# Designing a minibinder for a Pirellulaceae HEAT repeat protein

The target is a HEAT repeat protein from Pirellulaceae.

Target sequence: MSSNQKAAWAQTLSQNQQTVGSPGDHGGLGNLKPETVIETLQQVSNSDSVTGMTVRIVELAGNSNDEIRMWAAEALERAIQPSADEISSLIKVLEENEEGEVRYWAATMLGRLGGAAAQAGQALSDCLDKSLHLPARERSAWALCQIGEAAAVAKDSLSKAAEDAPPRLKRLATEALKRIGEAA

Starting binder: MKHTLEKEDGNYILTLSSDGDEIKAVIEEEPPASPEDDRIVFRVRAYAPKSEVEAIEKAVEKALEELGYEVESFYKAYRESENLVRFTIYAYDA

Structure prediction before any mutation:
């Protein structure tokens, strides 16, 4: 995929910087047309590997438009490759965005970075403890599994979930504790 | 409304029928992206009027539960010009 293609996609997905009356909606479109965003996300989803757009597409996974959410999720699952220089921004998403699907995908992207995302341990621990969206809690535990030994800051949160959580979250928390080097 | 579930060439074919009308939903399973990820991705397509999307959604959820999966998240899209229903479903083996 050419660098011109990636630049065009990044420009198309950018929130309009001059938005009349509504700056700061992280998952919003501003003046972008939904159909243009959908087409771009479809193209990204069919690509081999796309870098540099992780946070924007994670935010779009919380958009109110069903098709935008679906194609953002498709792109994140199939094509998006997070990079280490996006970790701080993904942590900020976990800390500040209340949309469960956005937290779910931020945790997924951090988990795909594995041990490189060790600095996300506290933010993932907080999402595991506090999110009202069970899948986001589960993905946080899964991401802590992928970070492994370096996720020790989350031991208390993982221990609580291993004792008192729905069954899948219990399994994920127990596995994360094993990788940190402690039994639940 | 009646539905049947058949496996064909690695896909599941869900057929919904009512009074001579029939909707077929093709459910494709993709393995986890990594060996340690317990998510399974199901991709569904069907051709039907928009009014049928909810019925197809419920039937797909029930079919996956009968197969032993627990649905984690369910994304849907509809393209009216083609009467095309698409779902992307993340599930795990319960």
């Amino acid at each position: 995929m050419s660098s011109n293609q990636k630049a065009a996609w990044a420009q198309t997905l950018s929130q309009n910087q001059q938005t009349v009356g509504s700056p700061g909606d992280h998952g919003g479109l501003g003046n972008l047309k939904p159909e243009t965003v959908i087409e771009t996300l479809q193209q990204v989803s069919n690509s081999d590997s796309v870098t540099g757009m992780t946070v924007r597409i994670v935010e779009l996974a919380g958009n109110s438009n069903d098709e935008i959410r679906m194609w953002a999720a498709e792109a994140l699952e199939r094509a998006i490759q997070p990079s280490a220089d996006e970790i701080s921004s993904l942590i900020k998403v976990l800390e500040e965005n209340e949309e469960g699907e956005v937290r779910y995908w931020a945790a997924t992207m951090l988990g795909r970075l594995g041990g490189a995302a060790a600095q996300a341990g506290q933010a993932l621990s907080d999402c595991l403890d506090k999110s009202l969206h069970l899948p986001a809690r589960e993905r946080s535990a899964w991401a802590l599994c992928q970070i492994g030994e370096a996720a020790a800051v989350a031991k208390d949160s993982l221990s609580k979930a291993a004792e008192d959580a729905p069954p899948r979250l219990k399994r994920l928390a127990t596995e994360a504790l094993k990788r940190i080097g402690e039994a639940a | 409304m009646k539905h049947t579930l058949e496996k064909e060439d690695g896909n599941y074919i869900l057929t919904l029928s009512s009074d001579g009308d029939e909707i077929k939903a093709v459910i494709e399973e993709e393995p986890p992206a990594s060996p340690e990820d317990d998510r399974i991705v199901f991709r569904v397509r069907a051709y039907a009027p928009k009014s049928e999307v909810e019925a197809i959604e419920k039937a797909v959820e029930k079919a996956l539960e009968e197969l032993g999966y627990e649905v984690e998240s369910f994304y849907k899209a509809y393209r009216e010009s083609e009467n095309l229903v698409r779902f992307t479903i993340y599930a795990y083996d319960a």

All structures and binding effects here are inferred by computation, not observed in experiments.

## The binder's sheet and neighbouring loop

Does the p.Thr88Leu variant lose or gain affinity relative to the starting binder?

Prediction: It gains affinity and becomes the incumbent, the design to beat. On binder strand 6, Thr88 hydrogen-bonds to target Glu74. Leucine gives up that bond but packs against target Met70, Ala73 and Glu74, so this helical patch probably prefers nonpolar bulk.

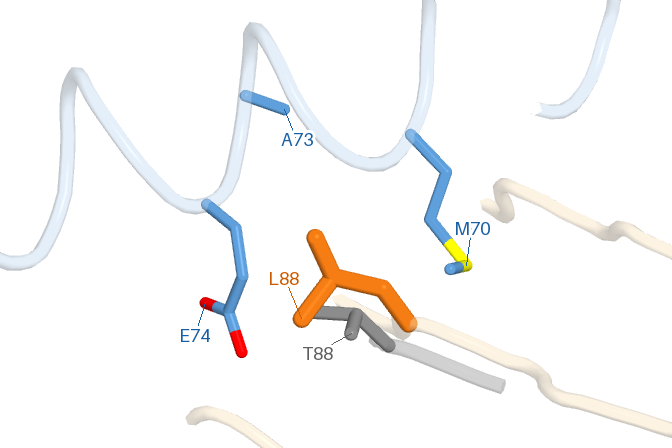
p.Thr88Leu beside target Met70, Ala73 and Glu74, with the old side chain gray, the new one orange and target residues blue. These views use one predicted model apiece and draw its polar contacts as dashes; the text follows the consensus of the predictions, so the two can differ.

Is p.Asp38Gly better, worse or the same as the incumbent for binding?

Prediction: Worse. The binder's loop loses its salt bridge to target Arg168, as does binder Glu72. New loop contacts with target Glu77 and Arg112 do not compensate. Losing both acidic partners of Arg168 may be the cost, or glycine may loosen the loop.

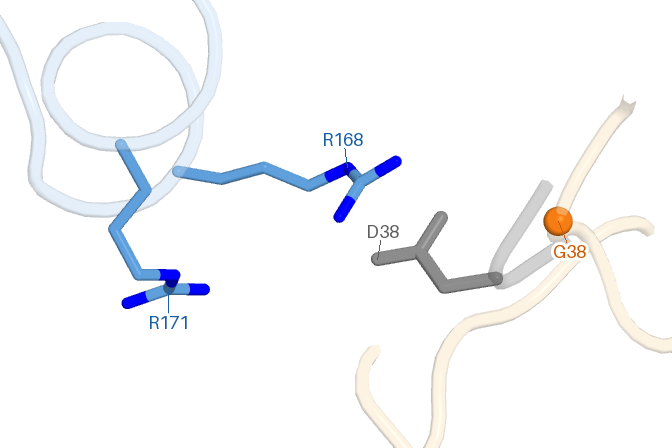
p.Asp38Gly with target Arg168 and Arg171.

Do p.Asp37Lys, p.Tyr90Glu and p.Tyr92Phe together hurt binding?

Prediction: Yes, severely, and no reliable pose emerges. Lysine replaces an acid paired with target Arg139, while glutamate replaces a ring lying against target Glu77 and Trp105. Both could bring like charges together, but neither is separated from the other or from the milder change at 92.

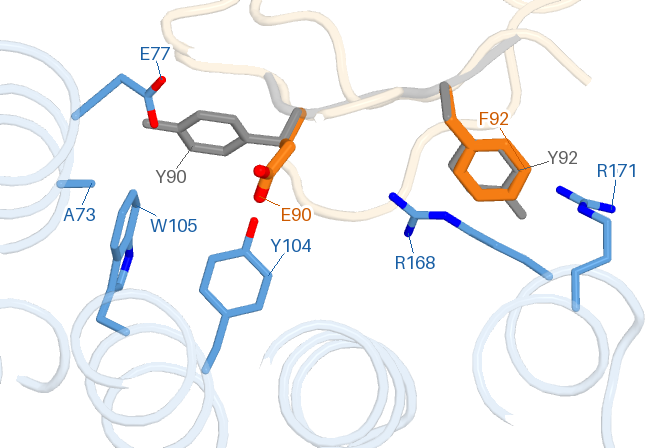
p.Tyr90Glu and p.Tyr92Phe, laid onto the incumbent's pose, near target Glu77, Trp105 and Arg168.

Would you expect p.Glu72Asn, p.Leu88Met and p.Tyr90Phe to destabilise the complex?

Prediction: No, stability likely stays the same, and the incumbent stands. On binder strand 5, Asn72 trades a salt bridge to target Arg168 and contact with Tyr104 for a hydrogen bond to Glu138, previously a like-charged neighbour. Binder Met88 still covers target Ala73 and Glu74, and binder Phe90 meets target Tyr104 and Trp105. Gains and losses may cancel.

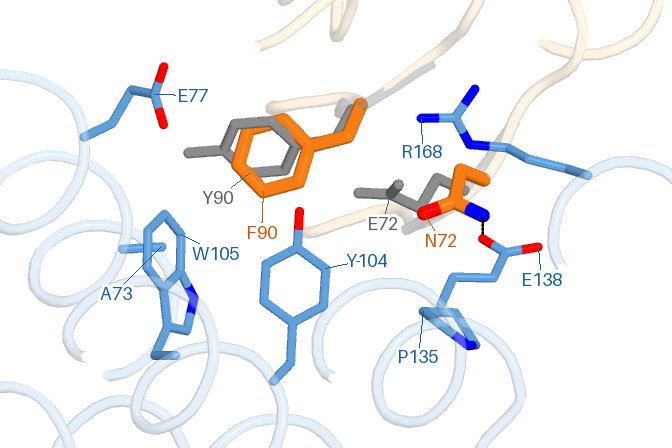
p.Glu72Asn and p.Tyr90Phe with target Tyr104, Trp105, Glu138 and Arg168.

How is binding affected by p.Ala33Arg, p.Arg39Tyr and p.Tyr90Leu?

Prediction: Positively, and all three carry forward into the new incumbent. Binder Arg33 reaches target Asp48, Glu77 and Arg78, where alanine had no steady contact. Binder Arg39 paired with target Glu77 but sat near Arg112 and Arg139; tyrosine instead packs against Glu77 and Arg139 and hydrogen-bonds to Arg112. Binder Leu90 rests on target Tyr104 and Trp105.

Binder Asp37 and Asp38 also gain salt bridges to target Arg112 and Arg139, respectively. Relieving repulsion at 39 is a plausible explanation, though the three substitutions share the result.

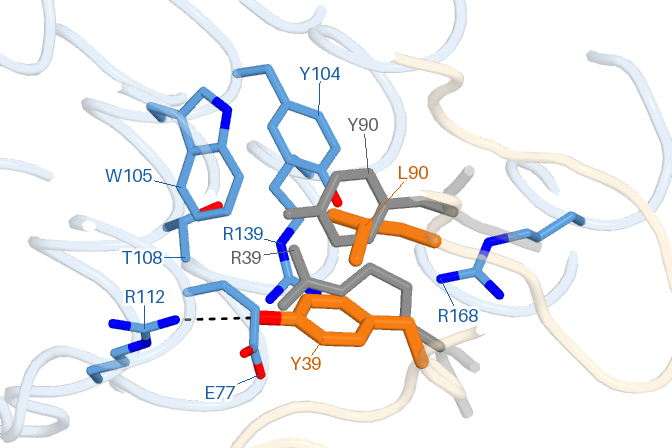
p.Arg39Tyr and p.Tyr90Leu with target Glu77, Tyr104, Trp105, Arg112 and Arg139.

Does combining p.Tyr39Trp, p.Leu88Thr and p.Tyr92Arg lose or gain affinity?

Prediction: It loses a great deal, leaving no dependable pose. Tryptophan is bulkier and lacks the hydroxyl available to target Arg112, threonine offers less nonpolar surface, and arginine brings positive charge toward target Arg168. Their separate effects cannot be read from this variant.

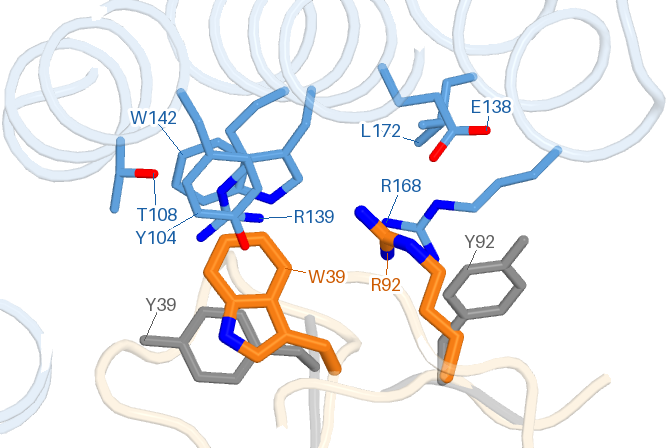
p.Tyr39Trp and p.Tyr92Arg, laid onto the incumbent's pose, near target Tyr104, Arg139 and Arg168.

## The target's charged patches

With p.Glu36Gln, p.Asp38Leu and p.Glu72Asp, is binding better, worse or the same?

Prediction: The same, so none is kept. Binder Leu38 gives up salt bridges to target Arg139 and Arg168 and only grazes Trp142. However, binder Asp72 still pairs with Arg168, and the backbone of binder Gln36 hydrogen-bonds to Trp142. Asp38 thus seems replaceable in this setting, perhaps because Arg168 retains a partner.

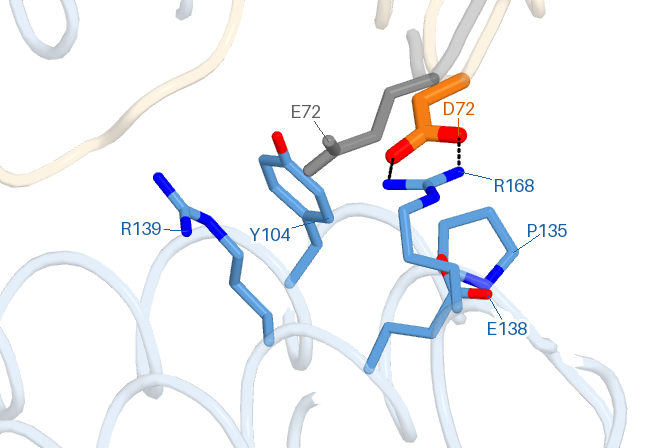
p.Glu72Asp with target Tyr104, Pro135, Glu138 and Arg168.

Do p.Arg33Ala, p.Glu82Thr and p.Tyr92Glu hurt binding?

Prediction: No, binding is essentially unchanged. Binder position 33 loses its salt bridge to target Asp48, while binder Glu92 gains bridges to target Arg168 and Arg171. Loop position 82 has no steady contact either way. The new bridges could be offsetting a loss, or both changes could matter little.

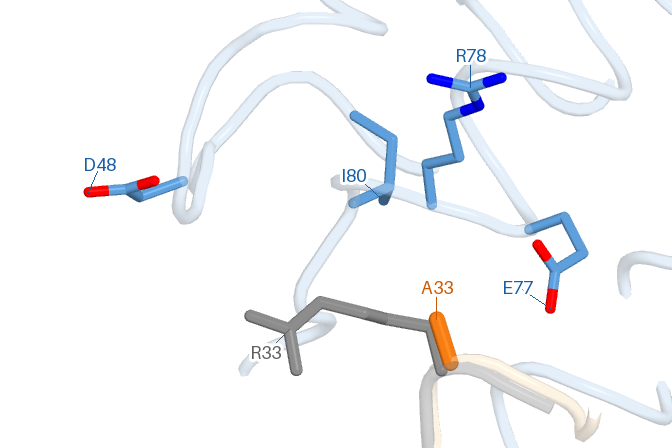
p.Arg33Ala, from the triple variant, with target Asp48, Glu77 and Arg78.

Would you expect p.Arg33Ala alone to destabilise the complex?

Prediction: No, stability likely stays the same. Alanine keeps the backbone hydrogen bond to target Glu77 and the packing against Glu77 and Arg78. The Asp48 bridge appears dispensable, which points to binder Tyr39, Leu90 or both for the earlier gain. The incumbent retains Arg33.

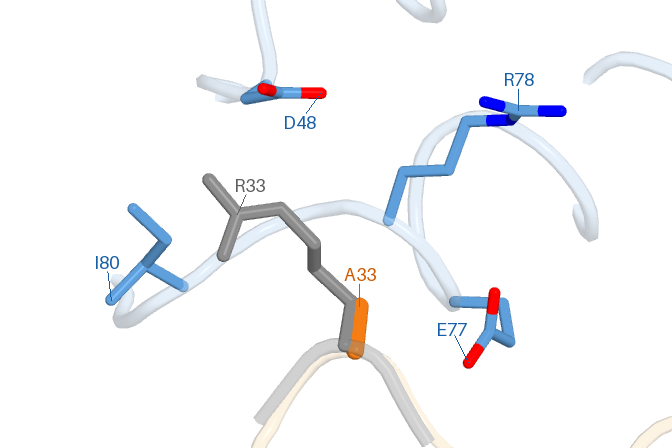
p.Arg33Ala alone, with target Asp48, Glu77 and Arg78.

How is binding affected by p.Tyr39Ser, p.Val41Ile and p.Tyr92Leu?

Prediction: Negatively. Binder Ser39 hydrogen-bonds to target Arg139 but loses the ring's packing and the bond to Arg112, and binder Arg33 rearranges its contacts. Binder Ile41 and Leu92 still touch target Glu77 and Arg168, respectively. The missing ring is the likeliest cause, although it is not tested alone.

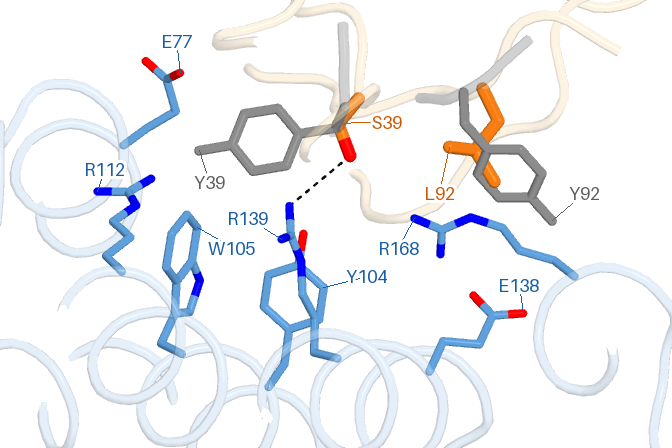
p.Tyr39Ser and p.Tyr92Leu with target Glu77, Arg112, Arg139 and Arg168.

## Binder strands 5, 3 and 1

Does p.Tyr75Glu lose or gain affinity relative to the incumbent?

Prediction: It loses heavily. Binder Tyr75 packs among target Arg69, Met70, Ala73 and Glu101 and hydrogen-bonds to Glu101 and Trp105. Glutamate holds no steady contact, and the whole pose shifts. The tyrosine probably anchors the sheet, whereas an acid underfills the site and may be repelled by Glu101.

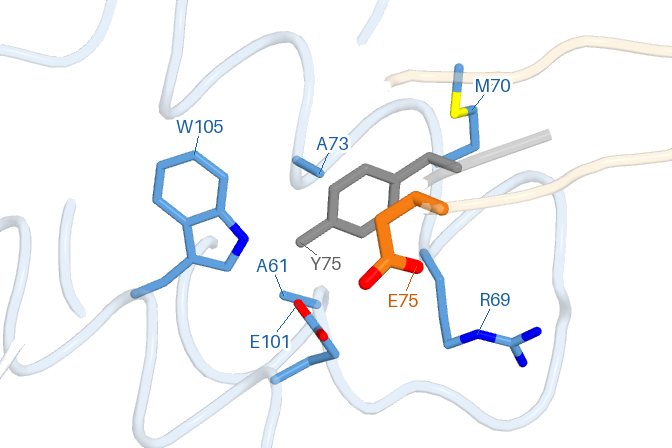
p.Tyr75Glu with target Arg69, Met70, Ala73, Glu101 and Trp105.

Is p.Lys24Leu better, worse or the same for binding?

Prediction: The same. Neither side chain on binder strand 3 engages the target, so removing the charge probably matters little.

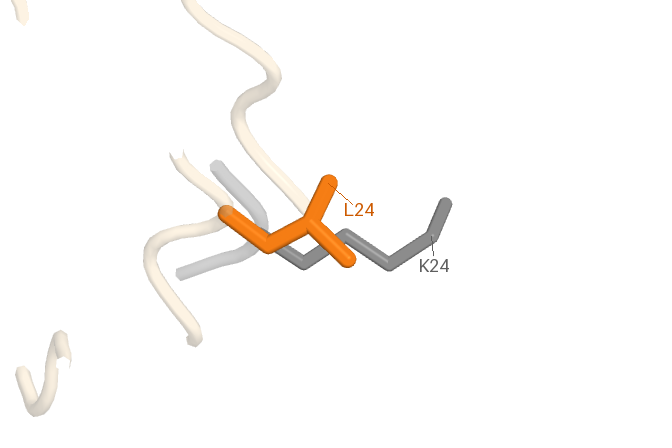
p.Lys24Leu, with no target residue close enough to draw.

Does p.Glu8Leu hurt binding?

Prediction: No, it is essentially unchanged. This position on binder strand 1 also lies off the interface, giving leucine no target surface to cover. Neither leucine is kept.

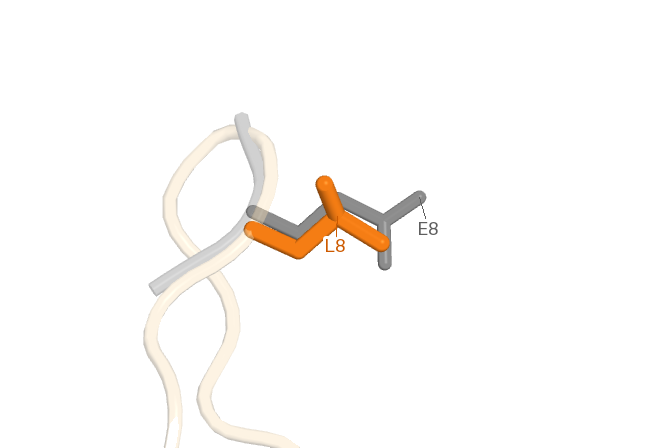
p.Glu8Leu, with no target residue in range.

## Around the target's arginines

Would you expect p.Glu36Arg, p.Asp38Val and p.Arg43Asp to destabilise the complex?

Prediction: Yes, likely by a large margin. Binder Arg36 contacts target Arg112, but binder Val38 and Asp43 have no steady partners. On strand 4, Arg43 had paired with target Glu74 and Glu77, which would tend to repel aspartate. Since a variant with Leu38 is tolerated, the charge reversals are the stronger suspects, though neither is isolated.

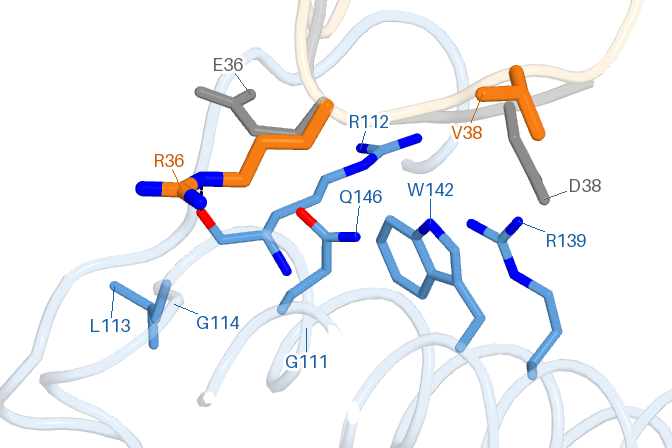
p.Glu36Arg and p.Asp38Val with target Arg112, Arg139 and Trp142.

How is binding affected by p.Tyr92Arg?

Prediction: It isn't, really. At this position on binder strand 6, arginine still packs against target Arg168, despite the like charges there and at Arg139. This substitution alone therefore does not explain the lost pose when it accompanies Trp39 and Thr88.

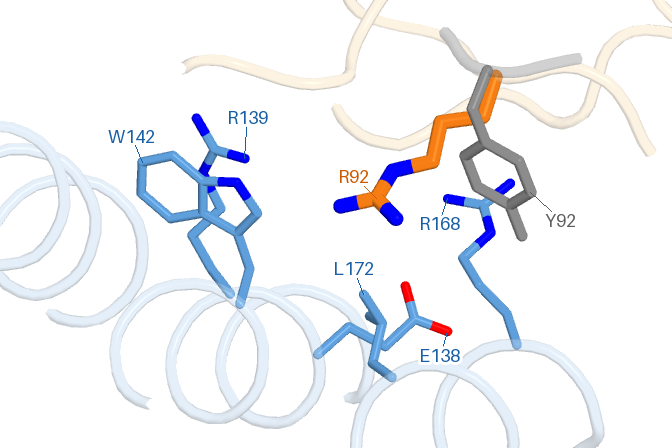
p.Tyr92Arg with target Arg139, Trp142 and Arg168.

Does p.Arg33His lose or gain affinity?

Prediction: Neither. Like alanine, histidine drops the bridge to target Asp48 while keeping the backbone bond to Glu77 and packing against Glu77 and Arg78. Loop placement seems to matter more here than side-chain identity.

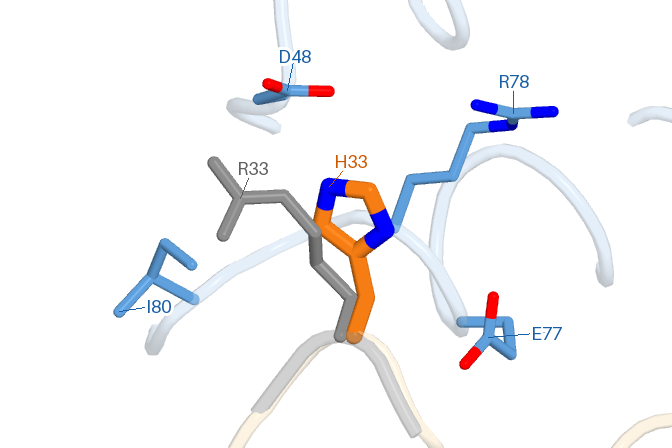
p.Arg33His with target Asp48, Glu77 and Arg78.

## The interface as a whole

The best design carries p.Ala33Arg, p.Arg39Tyr, p.Thr88Leu and p.Tyr90Leu. It is predicted to bind far better than the starting binder, with a confidently modelled interface.

Final binder: MKHTLEKEDGNYILTLSSDGDEIKAVIEEEPPRSPEDDYIVFRVRAYAPKSEVEAIEKAVEKALEELGYEVESFYKAYRESENLVRFLILAYDA

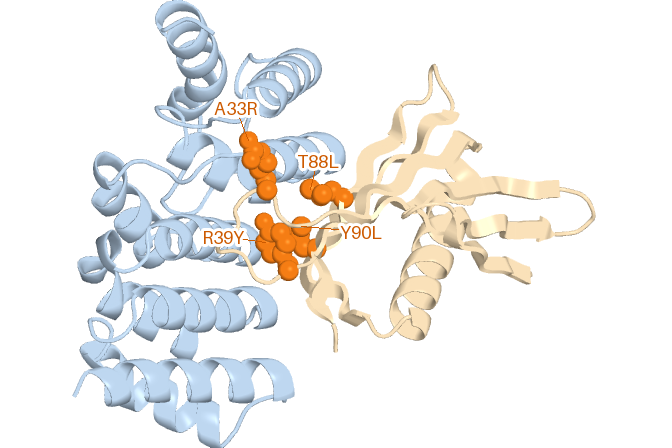
The final complex, with the target pale blue, the binder pale orange and side chains that differ from the start as orange spheres.

The predictions favor a sheet that lays uncharged side chains against the target's helices. Binder Tyr75, beside target Met70, Glu101 and Trp105, is the clearest anchor. Leucine is favored over threonine at 88, by target Ala73 and Glu74. With less certainty, the predictions favor a nonpolar residue at 90, against target Tyr104 and Trp105, and tyrosine at 39, among target Glu77, Arg112 and Arg139.

Around this core, they favor complementary charges: binder Asp37 toward target Arg112 and Arg139, an acid at 38 or 72 toward target Arg168, and binder Arg43 toward target Glu74 and Glu77. Binder positions 33 and 92 appear permissive, so an extra salt bridge need not help.

The predictions argue against glutamate at 75 and glycine at 38. On the weaker evidence of combined substitutions, they also disfavor serine or tryptophan at 39, an acid at 90, and charge reversals at 36, 37 or 43.